# Side-chain recognition between a minibinder and a DUF3221 domain

The target was a DUF3221 domain-containing protein from *Halalkalibacter*.

Target sequence: MVLCLSLVLLKNYDTEKLDNPTDFFNGGDFEGYAVKTEGNSILITNNISGDNMGVWLSSTEPITIELGQYVRVWYKNNQALGSSPAKAELDRFEMINENNYSNSALTYDKAIQKALKEIENNDQFQAPVIKSIIYDDVTNTWSIEVGRMQNDYSITINVDDQN

Starting minibinder: MPEDYTVKERILLFIKENMPDIIDPDDIEDADLYKDKNGNKLLLLIFKSGKTYLVKKNGGVVSLYDQDGKEISSGAFTPYEAMYIIKELQ

Predicted complex (target, then binder):
Amino acid sequence: MVLCLSLVLLKNYDTEKLDNPTDFFNGGDFEGYAVKTEGNSILITNNISGDNMGVWLSSTEPITIELGQYVRVWYKNNQALGSSPAKAELDRFEMINENNYSNSALTYDKAIQKALKEIENNDQFQAPVIKSIIYDDVTNTWSIEVGRMQNDYSITINVDDQN
Amino acid sequence: MPEDYTVKERILLFIKENMPDIIDPDDIEDADLYKDKNGNKLLLLIFKSGKTYLVKKNGGVVSLYDQDGKEISSGAFTPYEAMYIIKELQ
């Protein structure tokens, strides 16, 4: 069998050598916005890879992640079921996004909560994906682009920057 | 242990300590870690059998490729699950 060198050559194609296998394996199993709850489960979604991705996280303990928060999560036993969205048990999480909108009355997570409230009864958004978050400090308005896992359809929801 | 280990040696030690029942580090000829310009983290594994695998991780998405660049699997799973798939292919 002739070994194809394409994988070996990938290490020379605009790559930087790394030295930390712990970060590769244990640096987080998923990250994204918390967008929906059902019972003792929470849905986290992202589109970082270019595809809309999601995982339902369950726990026997109360999950303290709040809707709109951007989190990094770790799965129990390093396992997920490969459905769409995926399914896993939550081991632990951390918040990894900070509010960088210094002039806003709302934090980003509260703005996202308001946007998710507007679509909570819309059957087209059973698995929402937050695609962009923009705060306009001239109009004091958030523009939140919300997609869905099924395809690349999205809408923009405008949220006033007030409690 | 002293931290003069090569990247290969660090990878093999990690495998031995964390997944010895999945992959035997003595079966590995070479291993490396990379980051590409798009932010993907890449684990290269070359086995003494001659089989080569690339595990790609970005944003909670893991993809597994063989030596021909064919995608064996992809999804919202973990690098550990990619190692289980590699075990089954050996």
């Amino acid at each position: 069998m002739v070994l194809c060198l394409s994988l070996v050559l990938l290490k020379n194609y605009d790559t930087e050598k790394l030295d930390n296998p712990t970060d590769f394996f244990n640096g987080g199993d998923f990250e994204g916005y918390a967008v929906k709850t059902e019972g003792n489960s929470i849905l986290i979604t992202n589109n970082i890879s270019g595809d809309n991705m999601g995982v339902w996280l369950s726990s026997t303990e109360p999950i303290t992640i709040e809707l709109g928060q951007y989190v990094r999560v770790w799965y129990k036993n390093n396992q997920a079921l490969g459905s769409s969205p995926a399914k896993a048990e939550l081991d632990r999480f951390e918040m990894i996004n900070e509010n960088n909108y210094s002039n806003s009355a709302l934090t980003y997570d509260k703005a996202i909560q308001k946007a998710l409230k507007e679509i909570e009864n819309n059957d087209q958004f059973q698995a929402p994906v937050i695609k962009s978050i923009i705060y306009d400090d001239v109009t004091n308005t958030w523009s939140i682009e919300v997609g869905r896992m099924q395809n690349d359809y999205s809408i923009t929801i405008n949220v006033d920057d007030q409690n | 242990m002293p931290e003069d280990y090569t990247v290969k040696e660090r990878i093999l030690l990690f495998i031995k300590e964390n997944m010895p029942d999945i992959i035997d580090p003595d079966d590995i000829e070479d291993a490396d870690l990379y980051k590409d310009k798009n932010g993907n983290k890449l684990l290269l594994l070359i086995f003494k059998s001659g089989k080569t695998y690339l595990v790609k991780k970005n944003g909670g998405v893991v993809s597994l490729y063989d030596q021909d660049g064919k995608e064996i699997s992809s999804g919202a799973f973990t690098p550990y699950e990619a190692m289980y798939i590699i075990k089954e292919l050996q």

Every structure here was computed, and every statement about binding was inferred from those models without measurement.

## 1. M83→Q

M83→Q sharply decreased predicted affinity. From the binder's second helix, methionine had rested against target F25, which glutamine only grazed. A polar amide was probably a poor substitute for a greasy side chain beside this ring.

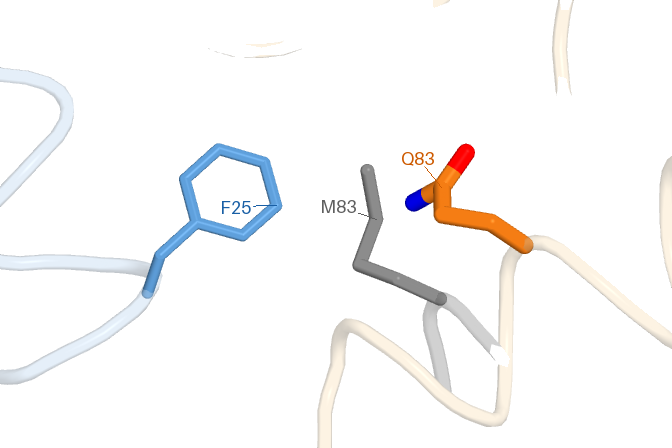
M83→Q beside target F25, with the old side chain gray, the new one orange and target residues blue. These views use one predicted model apiece and draw its polar contacts as dashes; the text follows the consensus of the predictions, so the two can differ.

## 2. L33→A

L33→A was predicted to impair binding severely. Alanine kept the first strand's backbone hydrogen bond to target L18 but no longer reached target N20 or F24, suggesting that leucine's bulk mattered. Binder R10 also lost its salt bridge to target D19.

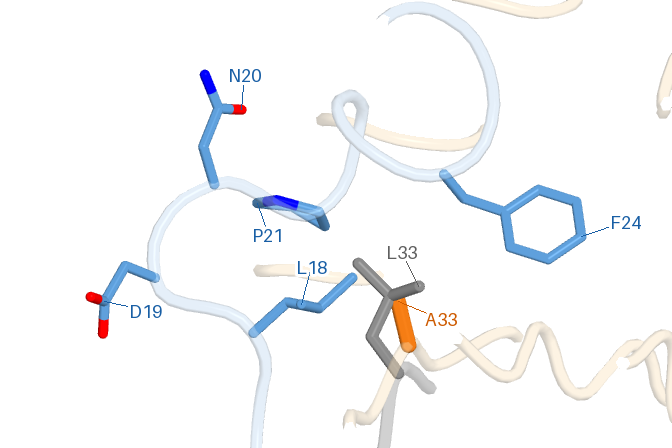
L33→A among target L18, N20, P21 and F24.

## 3. L33→A, K35→R, K37→E, Y80→F

Predicted affinity fell steeply with L33→A, K35→R, K37→E and Y80→F. Arginine formed a salt bridge to target E16, while glutamate hydrogen-bonded to target D14 but brought like charges together. Phenylalanine, lacking a hydroxyl, lost the hydrogen bond to target N26. L33→A, already costly alone, may have sufficed to cause the decline.

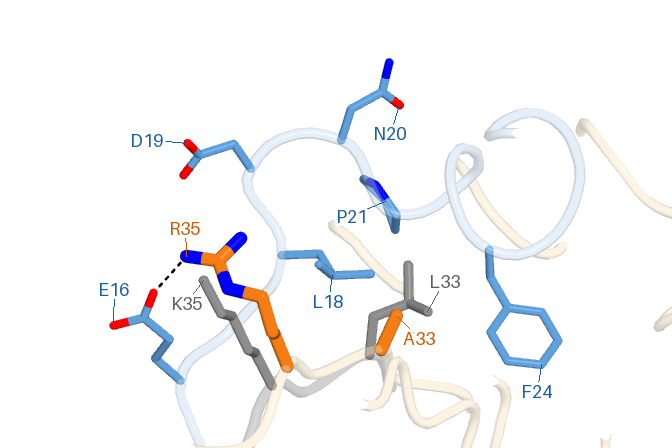
L33→A and K35→R near target E16, L18, P21 and F24.

## 4. F14→V, G59→F, G60→N, D68→Y

Combining F14→V, G59→F, G60→N and D68→Y greatly decreased predicted affinity. In the first helix, the smaller valine lost target T22. The new loop phenylalanine met target F30, E31 and I48, but glycine's backbone hydrogen bond to target N46 disappeared. Asparagine lay against target F30 and M53, and position 68 stayed uninvolved. No single cause could be isolated.

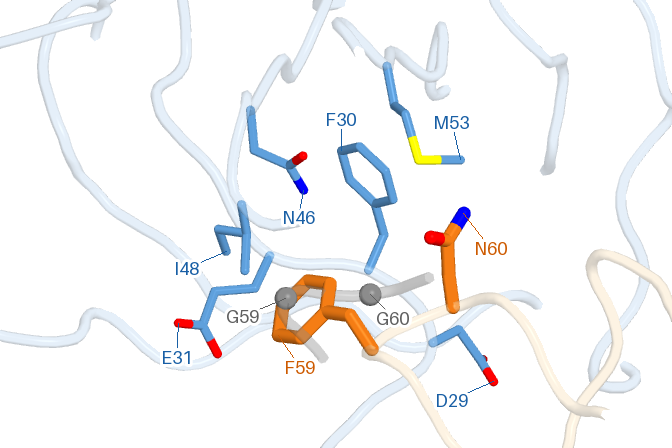
G59→F and G60→N near target F30, E31, N46, I48 and M53.

## 5. M19→Y, L33→R, D36→L, N58→M

The variant with M19→Y, L33→R, D36→L and N58→M was predicted to bind far more weakly. It could not be placed reliably on the target, so its contacts were unknown. Methionine had touched target F25, and leucine had filled a largely nonpolar site by target L18, P21 and F24, where arginine's charge plausibly fitted badly.

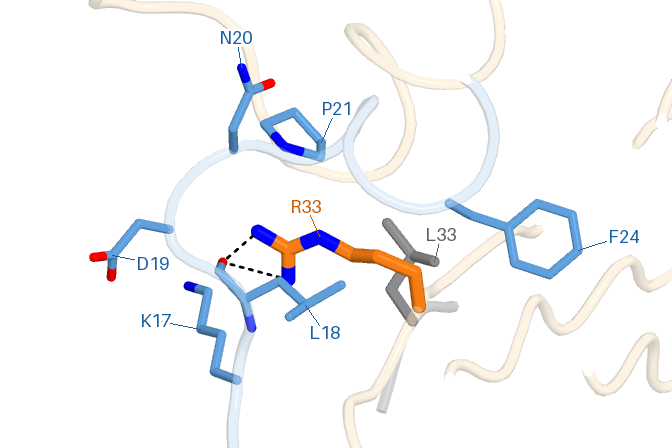
L33→R with target L18, N20, P21 and F24.

## 6. F14→N

With F14→N, predicted affinity decreased markedly. Phenylalanine had spanned target P21, T22 and F25, whereas asparagine retained only F25. As with valine, shrinking the side chain reduced coverage, suggesting that this surface suited a broad ring.

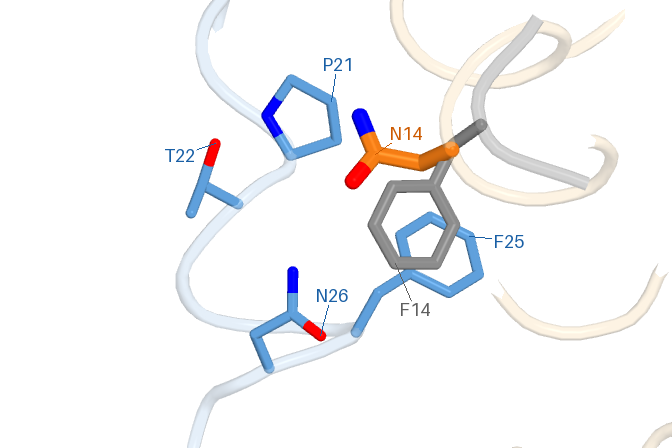
F14→N beside target P21, T22 and F25.

## 7. Y34→F, A76→L, T78→N, Y80→F

Y34→F, A76→L, T78→N and Y80→F together were predicted to impair binding heavily. Binder F34 added contact with target K17, but L76 found no lasting partner. Replacing the loop threonine removed contacts with target D29 and Y75 and a hydrogen bond to target N78's backbone. Binder F80 again lost target N26. These neighbouring losses offered a likely explanation.

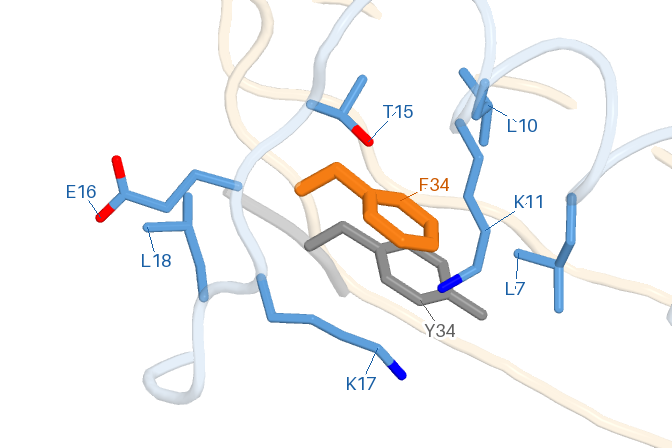
Y34→F near target L10, T15 and K17.

## 8. L33→Y, Y34→M, L54→E, V61→I

A large decrease in predicted affinity followed L33→Y, Y34→M, L54→E and V61→I. Tyrosine preserved leucine's contacts and added a hydrogen bond to target D23, and methionine kept target T15. However, glutamate gave up the third strand's hydrophobic contact with target L10, and isoleucine lost target S49. The added hydrogen bond apparently could not offset the other changes.

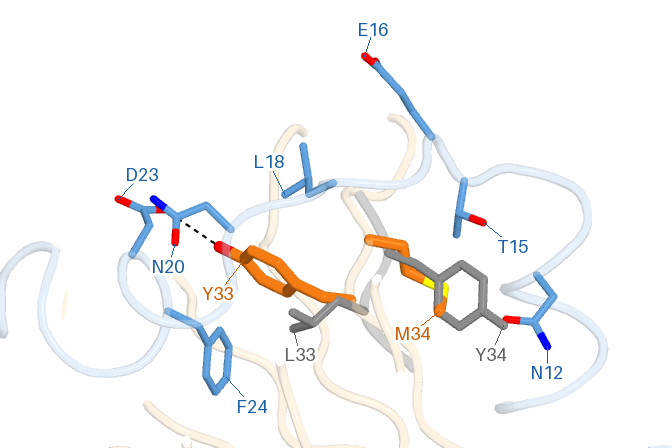
L33→Y and Y34→M near target T15, L18, D23 and F24.

## 9. V55→P

V55→P lowered predicted affinity substantially. Both residues touched target F24, but binder Y80 lost target F25, and binder K41 lost its salt bridge to target D23. Proline lacks an amide hydrogen and restricts the backbone, so it may have distorted the third strand.

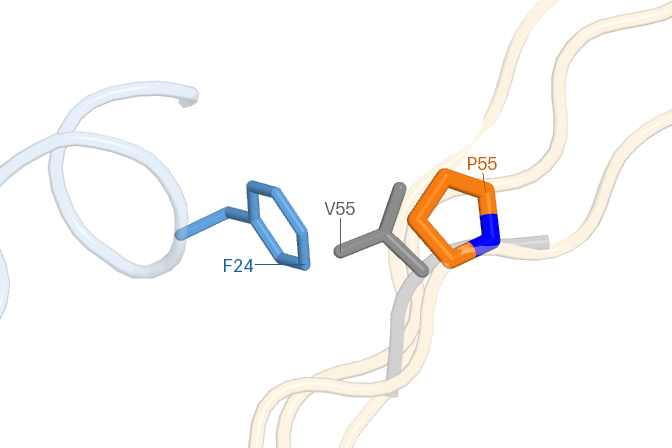
V55→P beside target F24.

## 10. K35→E

K35→E was predicted to improve binding, and this variant became the best design so far. Like lysine, glutamate touched target L18 and made a backbone hydrogen bond with target E16. These unchanged contacts did not explain the gain.

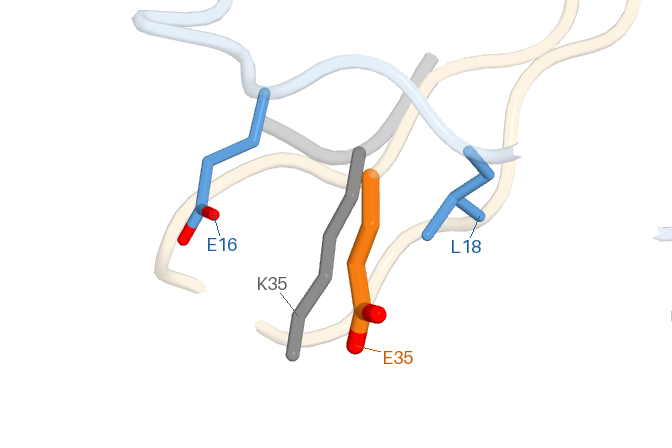
K35→E beside target E16 and L18.

## 11. R10→P, F14→L, E35→D, D36→L

R10→P, F14→L, E35→D and D36→L sharply decreased predicted affinity relative to the K35→E design. Proline removed arginine's salt bridge and hydrogen bond to target D19 and may have disturbed the first helix. Binder L14 lost target T22 and F25. Aspartate preserved the contacts at position 35, and binder L36 added target T15, seemingly too little to compensate.

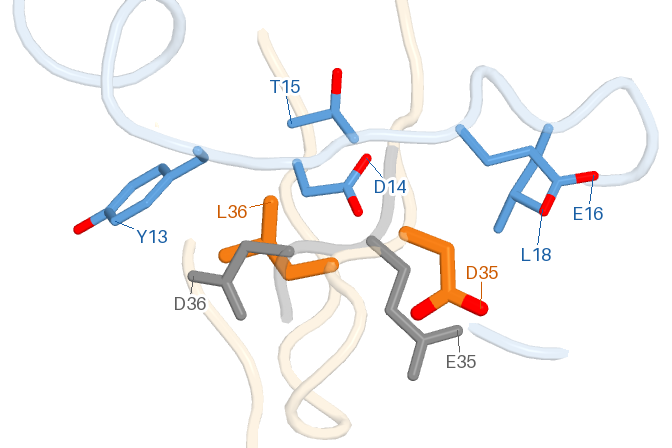
E35→D and D36→L near target Y13, T15, E16 and L18.

## 12. F77→M

Predicted affinity decreased with F77→M. Neither loop residue consistently touched the target, so direct contacts offered no explanation. The ring may have supported the binder's own structure.

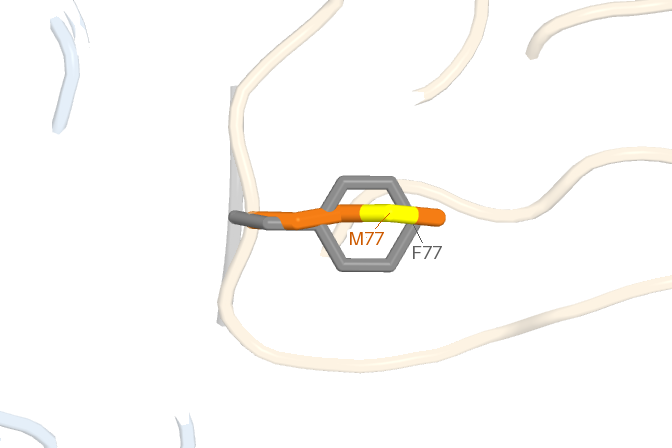
F77→M, with no target residue near enough to show.

## 13. E35→K, I46→V, N58→K, A76→L

E35→K, I46→V, N58→K and A76→L increased predicted affinity, and all were carried forward in the best design so far. Binder L76 settled against target F30, M53 and A86, a hydrophobic patch that alanine had scarcely reached. Binder K58 lay against target I48, V46 stayed clear of the target, and the restored K35 kept the same contacts.

The added nonpolar contact plausibly helped, though no mutation could be credited alone. Leucine had missed this patch in variant 7, so its fit probably depended on its neighbours.

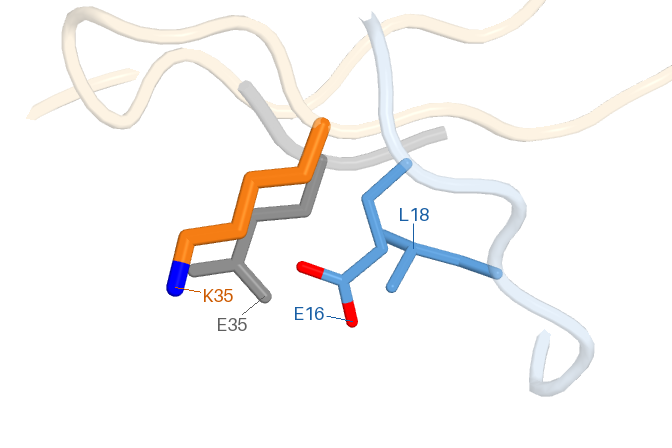
E35→K beside target E16 and L18.

## 14. Y34→A

Y34→A left predicted affinity essentially unchanged and was not retained. Tyrosine had touched target L10, T15 and K17, while alanine kept only T15. Despite those contacts, the ring appeared dispensable.

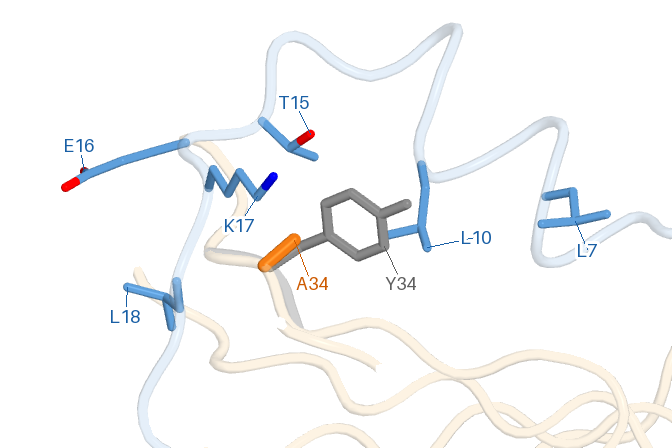
Y34→A near target L10, T15 and K17.

## 15. F14→Y, Y34→F, K35→R, L76→A

The combination of F14→Y, Y34→F, K35→R and L76→A was predicted to impair binding greatly. Binder Y14 kept phenylalanine's contacts, F34 lost target L10, and R35 again formed a salt bridge to target E16. Alanine withdrew from the patch at target F30, and binder Y80 lost its hydrogen bond to target N26. The result was consistent with a role for L76, without isolating it.

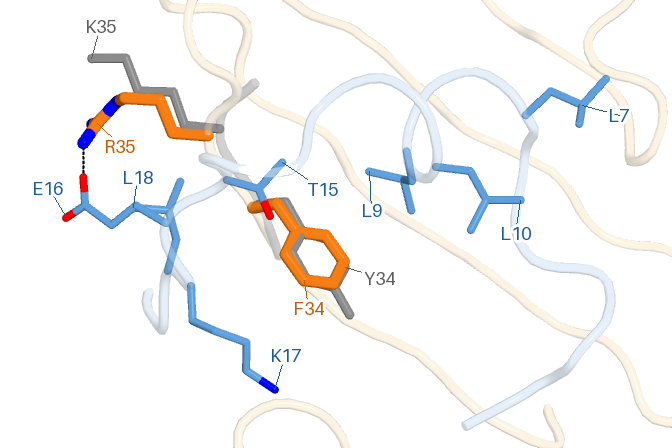
Y34→F and K35→R near target L10, T15, E16 and K17.

## What the target wants from a binder

Variant 13 was best overall, with far higher predicted affinity than the start. Its net mutations were I46→V, N58→K and A76→L.

Final minibinder: MPEDYTVKERILLFIKENMPDIIDPDDIEDADLYKDKNGNKLLLLVFKSGKTYLVKKKGGVVSLYDQDGKEISSGLFTPYEAMYIIKELQ

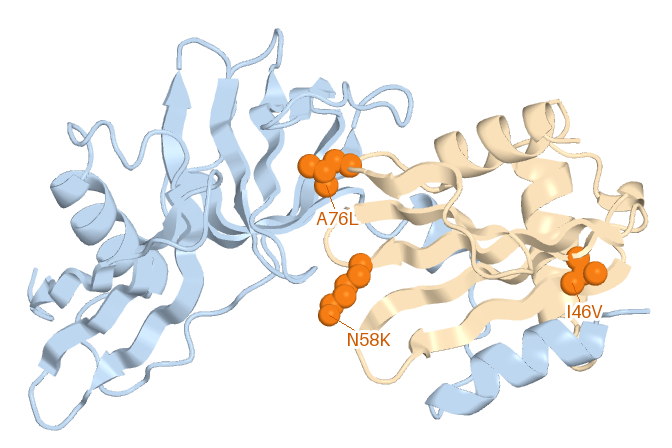
The final complex, with the target pale blue, the binder pale orange and side chains differing from the start as orange spheres.

The predictions favored hydrophobic coverage of target P21, F24 and F25. Single mutations supported an aromatic ring at binder position 14, leucine's bulk at 33, nonpolar methionine at 83 and a strand-compatible valine at 55. Evidence from combined mutations also favored leucine at 76, against target F30 and M53.

Around this core, the best design kept backbone pairing from binder positions 33 and 35, a salt bridge from R10 to target D19, and hydrogen bonds from G59, T78 and Y80, although none was tested in isolation. Position 34 tolerated alanine, while position 77 preferred phenylalanine to methionine despite lying outside the interface.

The models argued against shrinking the core side chains or making them polar, and against proline in the binder's third strand. An extra salt bridge or hydrogen bond did not rescue predicted binding when other contacts were lost.